Minibinder mutations against a YbgC/FadM family acyl-CoA thioesterase

The site on this YbgC/FadM family acyl-CoA thioesterase from Hyphomicrobiales posed a mixed chemical problem. A binder had to satisfy the backbone of an exposed strand while covering a neighbouring helix and loops, where hydrophobic and polar side chains lay close together. All structures and outcomes here were computed, so each change in binding was a prediction and never a measurement.

Target sequence: MSVRVYYEDTDLAGIVYHANYLKFMERARTETLRAYGITQTEQAKDDVYLSVVAMDIAFKAPARIDDLLTVEAVPVSTTGVRGTIAQRVLLGERELCTAMVTVVCMNAKGRPVRMPQVVRDLFASTEG

Starting binder, 63 residues: HEFEFVVDLRFGPFLPVRLRFNEEEFERFLRQVERAGGYQRAFSPVFGDLELPSVSVRKERAR

Predicted complex (target, then binder):
């Protein structure tokens, strides 16, 4: 997924707010699911919501105004309840930011539910 | 051995967020937090108006 950095994404020094990387990463997770035919609006009809329950993020170098970023989201493993997604933010081949994100399927009441088969299949298709 | 700065944020009982920085990125991040008026405000565009997070900061040997 590509993200162009705009002024609204940056502080007065012209670098991306570190918190905004989390928003870029969320979009990338959403688009990875969409590419596999999974959308949050369809999953919500079955009372299933994908929620982040932990993040571990490393910031290595800044992104700046007008940079064209590549944001990756790669499902790497699942327990059937928890999934781990590896994410990177790249400028060309330069790795600006990396993350390991833990997600859980939950119902509207905030209780964990088993991942739907389509979600589990996505994790299986990318397991190395 | 290289070092990194680690910021652990916990928004409520169930959302741990660990941020890792080299020195330059850490200084940039702290200036952003200061300008926003604290960690909660710096992250409100991402997490909304969650409770004030508990925060710990430490320097560690890089992973």

The binder laid its second strand along target residues Val53 to Phe59. Its first helix lay near the target's His18, and its second against the target's Ala19 and Leu22. Each trial mutated the best binder so far, called the parent sequence, and was compared with it.

In the first trial, Phe21→Tyr in the binder's second strand decreased predicted affinity. Both rings packed against the target's His18 and Phe59, so the contacts offered no explanation. The added hydroxyl may have been costly to bury without a hydrogen-bond partner.

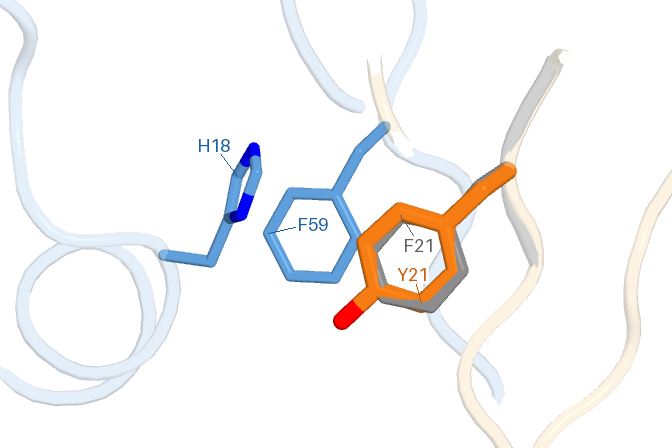
Phe21→Tyr beside target His18 and Phe59, with the old side chain in gray, the new one in orange and target residues in blue. Dashes in these pictures mark polar contacts in a single prediction; the text counts only contacts that most of the models share.

Glu25→Phe in the first helix, together with Val46→Leu in the second, was predicted to weaken binding greatly. Phenylalanine kept the glutamate's packing along target Phe59 to Pro62 but could only rest against His18, where the carboxylate had made a hydrogen bond. Leu46 still touched target Leu22 and Lys23 but lost Ala19. Either mutation could have been responsible.

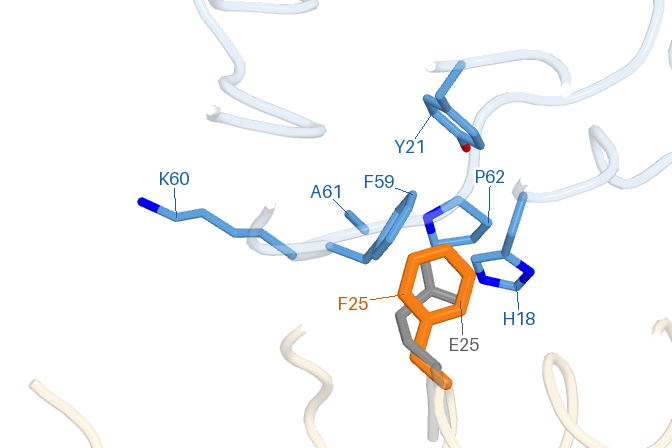
Glu25→Phe among target His18, Phe59, Lys60, Ala61 and Pro62.

Predicted affinity decreased with Arg20→Leu in the second strand. Leucine preserved the backbone hydrogen bonds to target Ile57 and Phe59 and the packing on Ala58, but gave up the salt bridge to Asp56. That charge pair was the likely source of the difference.

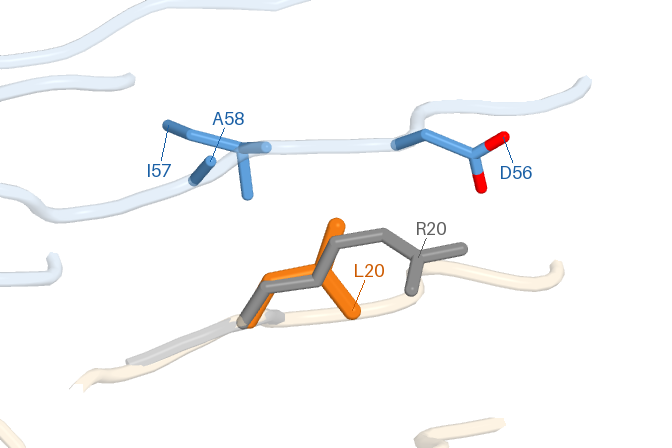
Arg20→Leu across from target Asp56, Ile57 and Ala58.

Pairing Arg28→Leu with Gln32→Ala in the first helix was predicted to weaken binding. Leu28 removed a positive charge near target Arg64 and stayed on Ile15, but lost Pro62. Ala32 kept only a contact with target Tyr17, whereas glutamine had hydrogen-bonded to Asp11, His18 and the backbone of Val16 and His18. Losing this network plausibly outweighed any relief of repulsion, although the mutations were not separated.

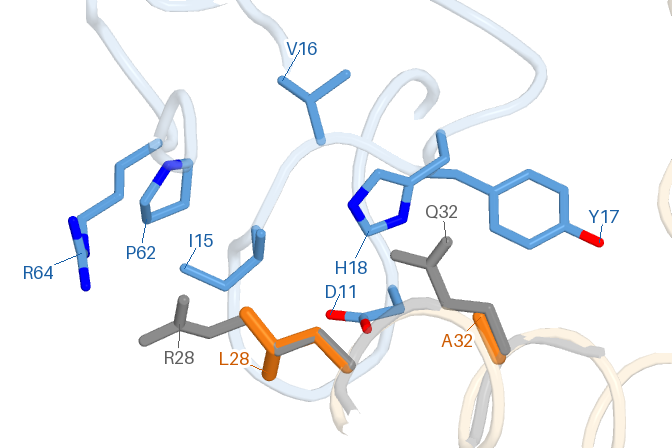
Arg28→Leu and Gln32→Ala near target Asp11, Ile15, Tyr17, His18, Pro62 and Arg64.

Phe43→Leu in the second helix lowered predicted affinity. Both side chains packed on target Ala19, but the binder's Gln32 lost its hydrogen bond to the backbone of target Val16. The larger ring may have helped hold the two binder helices in position.

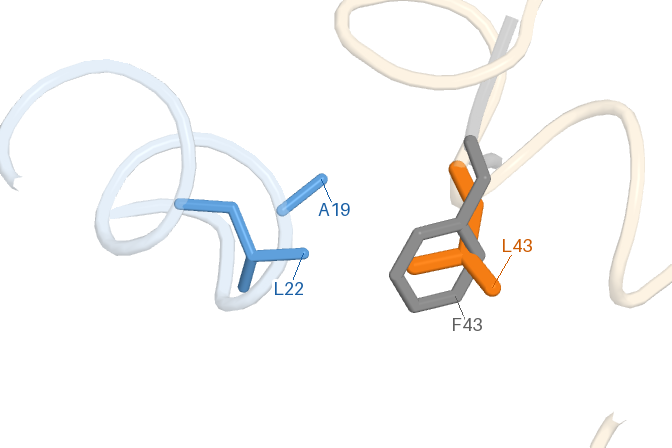
Phe43→Leu next to target Ala19 and Leu22.

The next trial combined Arg20→Ala and Glu25→Ala, and predicted affinity decreased. The salt bridge to target Asp56 and the hydrogen bond to His18 both disappeared, and Ala25 reached only Phe59. The binder's Phe21 also left His18. New packing by its Phe3 on target Ala58 and Lys60 apparently did not compensate.

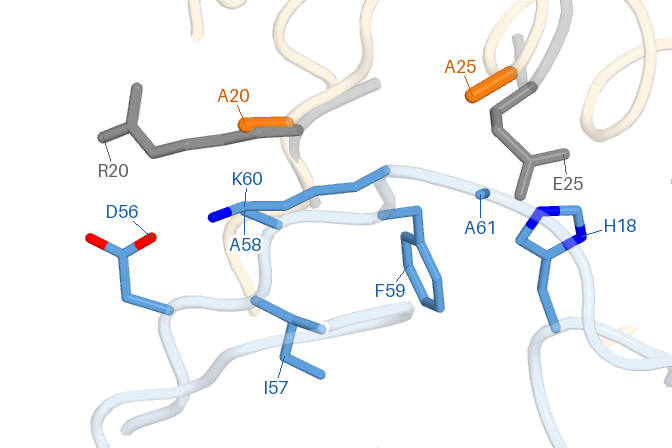
Arg20→Ala and Glu25→Ala with target His18 and the stretch from Asp56 to Ala61.

Arg20→Ile with Val46→Phe brought a large decrease in predicted affinity. Isoleucine kept the strand pairing but could not form the salt bridge to target Asp56. Phe46 added target Asn20 to the valine's contacts, while the binder's Arg35 lost target Leu12. The drop exceeded that for Arg20→Leu alone, hinting that the ring crowded the target helix, though isoleucine itself might have fitted worse.

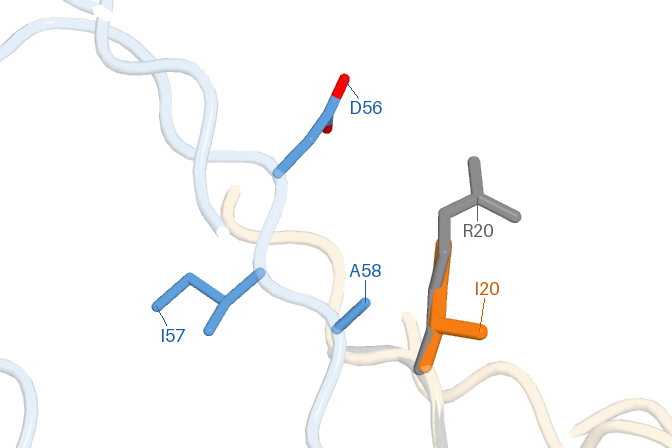
Arg20→Ile opposite target Asp56, Ile57 and Ala58.

Pro16→Leu, near the start of the second strand, was predicted to strengthen binding. Proline had packed on target Ala54 and made a backbone hydrogen bond with Met55. Leucine gave up that packing but bonded to the backbones of both Val53 and Met55. Proline has no amide hydrogen to donate, so supplying one probably extended the strand pairing. This variant became the parent sequence.

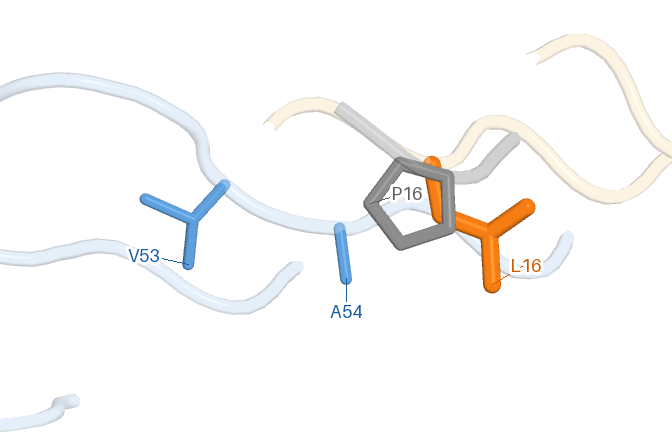
Pro16→Leu alongside target Val53 and Ala54.

Tried on the new parent sequence, Phe43→Leu was again predicted to weaken binding. Contact with target Ala19 persisted, and the binder's Gln32 once more lost its bond to the Val16 backbone, along with its packing on Asp11. The repeat supported an indirect role for the ring.

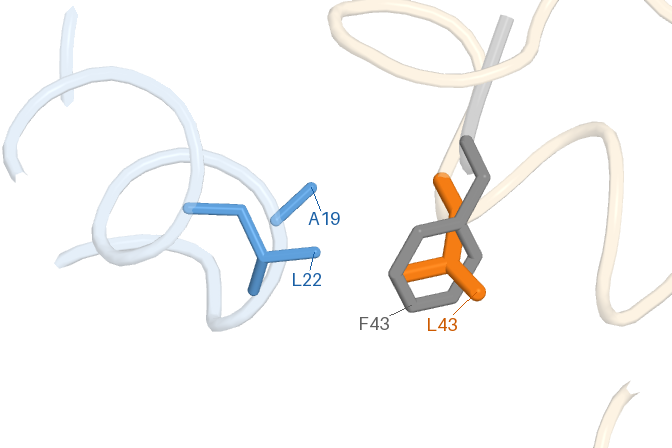
Phe43→Leu on the Leu16 background, by target Ala19 and Leu22.

With Leu15→Pro and Ala42→Gly, predicted affinity decreased sharply. The binder could no longer be placed on the target with confidence, so new contacts could not be read. Leu15, in the loop before the second strand, had packed on target Val52 and Val53, while Ala42 in the second helix had only grazed Ala19. Proline might have distorted the approach to the strand, and glycine might have loosened the helix.

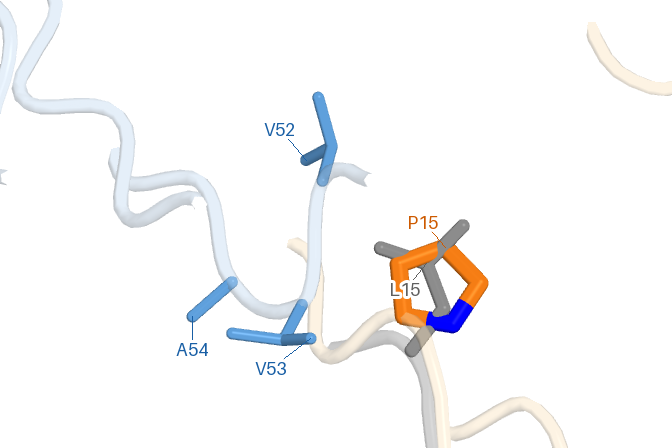
Leu15→Pro near target Val52, Val53 and Ala54.

Phe14→Asn in the same loop, together with Ala42→Val, increased predicted affinity. Neither position made much contact before or after: Asn14 brushed target Val52 as well as Val53, and Val42 still just reached Ala19. Elsewhere, the binder's Arg28 and Gln32 gained packing on target His18 and its Phe43 on Leu22, while Glu25 and Arg28 left target Pro62. The helices may have settled better, but neither mutation could be credited alone. Both joined Leu16 in the parent sequence.

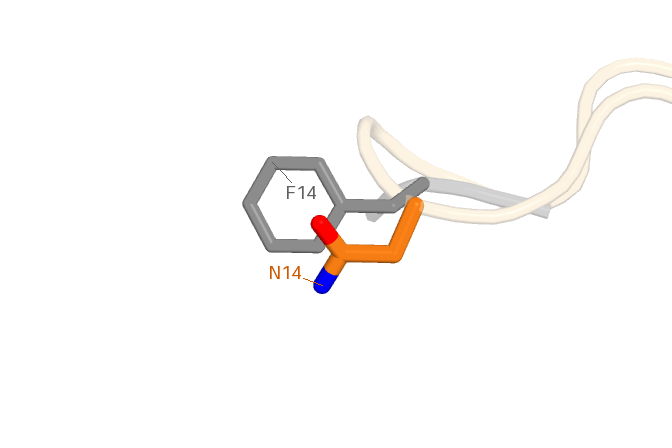
Phe14→Asn, with no target residue near enough to be drawn.

Arg18→Tyr in the second strand was predicted to weaken binding substantially. Tyrosine kept the backbone bonds to target Met55 and Ile57 and the packing on Asp56, so its contacts did not account for the drop. A positive charge near that aspartate may have helped even without a salt bridge. The binder's Gln32 also lost its packing on target His18.

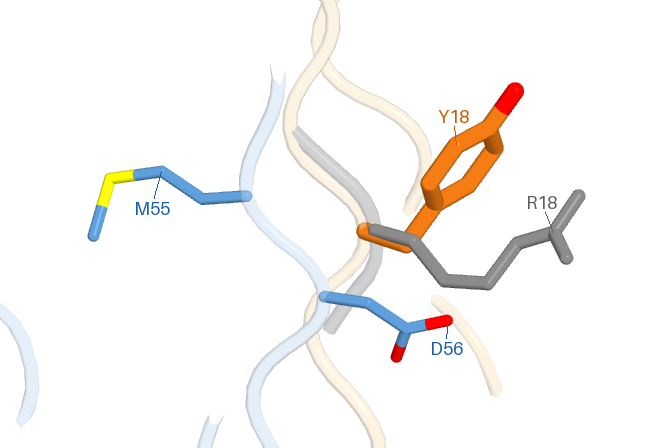
Arg18→Tyr beside target Met55 and Asp56.

Predicted affinity fell with Arg28→His and Arg41→Glu. The shorter His28 retained target Ile15 but no longer packed on His18, and neither did the binder's Gln32. Position 41, in the second helix, had no lasting target contact as either residue. Thinner coverage of His18 was one possible cause.

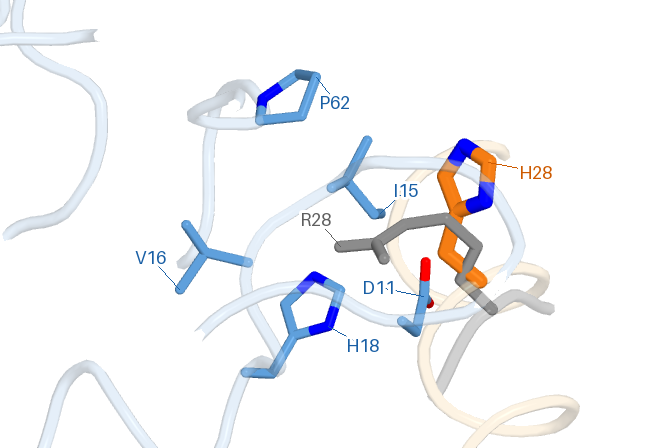
Arg28→His near target Asp11, Ile15, Val16, His18 and Pro62.

Arg41→Glu with the binder loop mutation Pro53→Leu left predicted affinity essentially unchanged, and the parent sequence was kept. Neither position held a steady contact before or after. This pointed toward His28 as the liability in the previous trial, although here the binder's Arg28 also moved off target His18, toward Pro62, without evident cost.

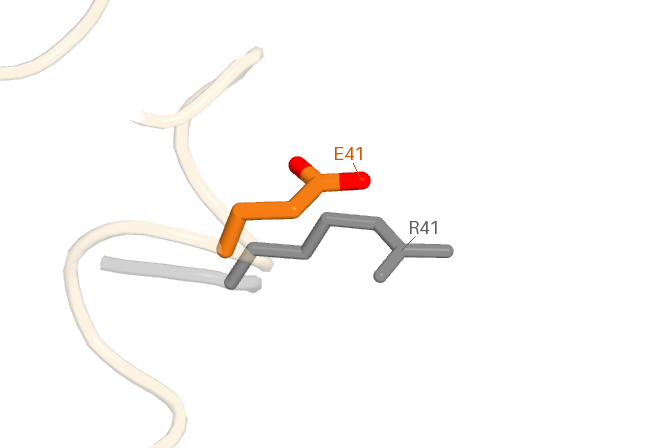
Arg41→Glu, with no target residue within drawing range.

Glu25→Pro decreased predicted affinity. The hydrogen bond to target His18 was lost, and proline only skimmed Phe59 and Lys60. Phenylalanine and alanine had lacked that bond too, suggesting that it mattered, though proline could also have disturbed the binder's first helix.

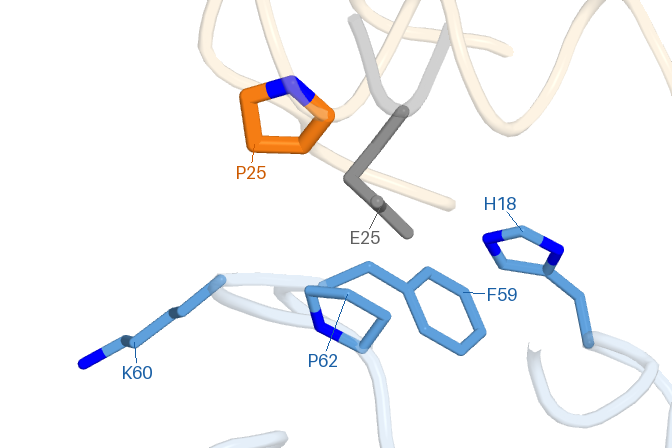
Glu25→Pro with target His18, Phe59, Lys60 and Pro62.

Arg20→Tyr combined with Arg28→Phe was predicted to weaken binding markedly. Tyr20 kept the backbone bonds and packed on target Asp56, Ile57 and Ala58, but the salt bridge was gone. Phe28 touched target Ile15 and lost His18. The aromatic rings apparently could not replace the arginines, although the share of each was unknown.

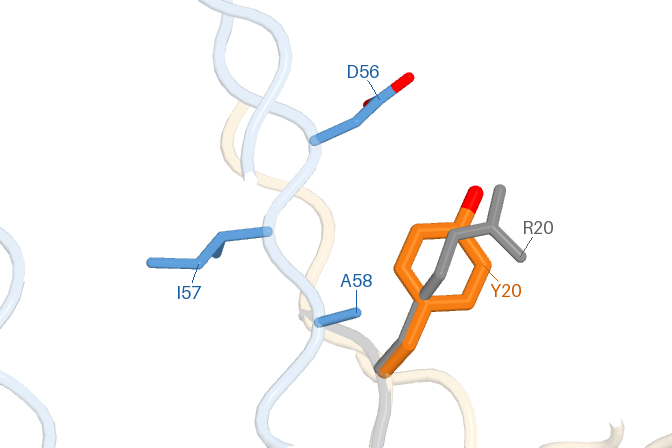
Arg20→Tyr over target Asp56, Ile57 and Ala58.

The best design overall carried Phe14→Asn, Pro16→Leu and Ala42→Val. Its predicted affinity was far higher than that of the starting binder, and its interface was modelled with confidence.

Final binder: HEFEFVVDLRFGPNLLVRLRFNEEEFERFLRQVERAGGYQRVFSPVFGDLELPSVSVRKERAR

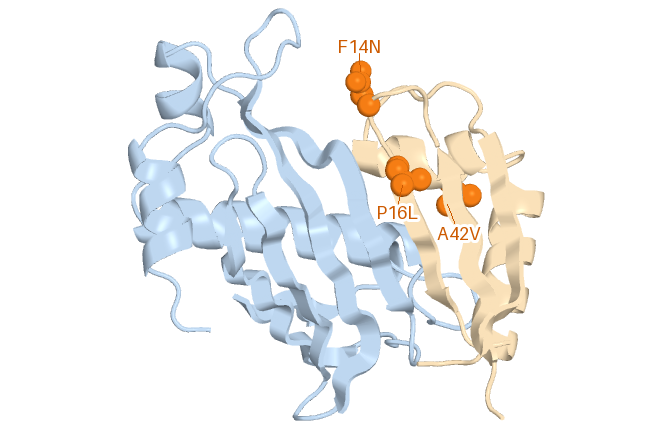
The final complex, with the target in pale blue, the binder in pale orange and side chains that differ from the start as orange spheres.

The predictions favored a binder strand that paired with the target's backbone from Val53 to Phe59 through positions 16, 18 and 20, with leucine preferred to proline at 16. They favored arginine at both 18 and 20, beside target Asp56. Along this strand, the binder's Leu15 covered target Val52 and Val53, and its Leu19 covered Ile57 and Phe59. Around target His18, the preferred arrangement combined hydrogen bonds from binder Glu25 and Gln32 with packing from Phe21, Arg28 and Phe29. Target Ala19 and Leu22 were best served by the binder's Phe43 and a compact Val46, with Phe47 also on Leu22. Asn14 and Val42 were favored as a pair.

The predictions argued against trading the interface arginines or hydrogen-bonding side chains for hydrophobic ones, adding a hydroxyl at binder position 21, shrinking Phe43 or placing proline at 25. Larger residues at 46, proline at 15 and glycine at 42 also looked unfavorable, though each was tested only alongside another mutation.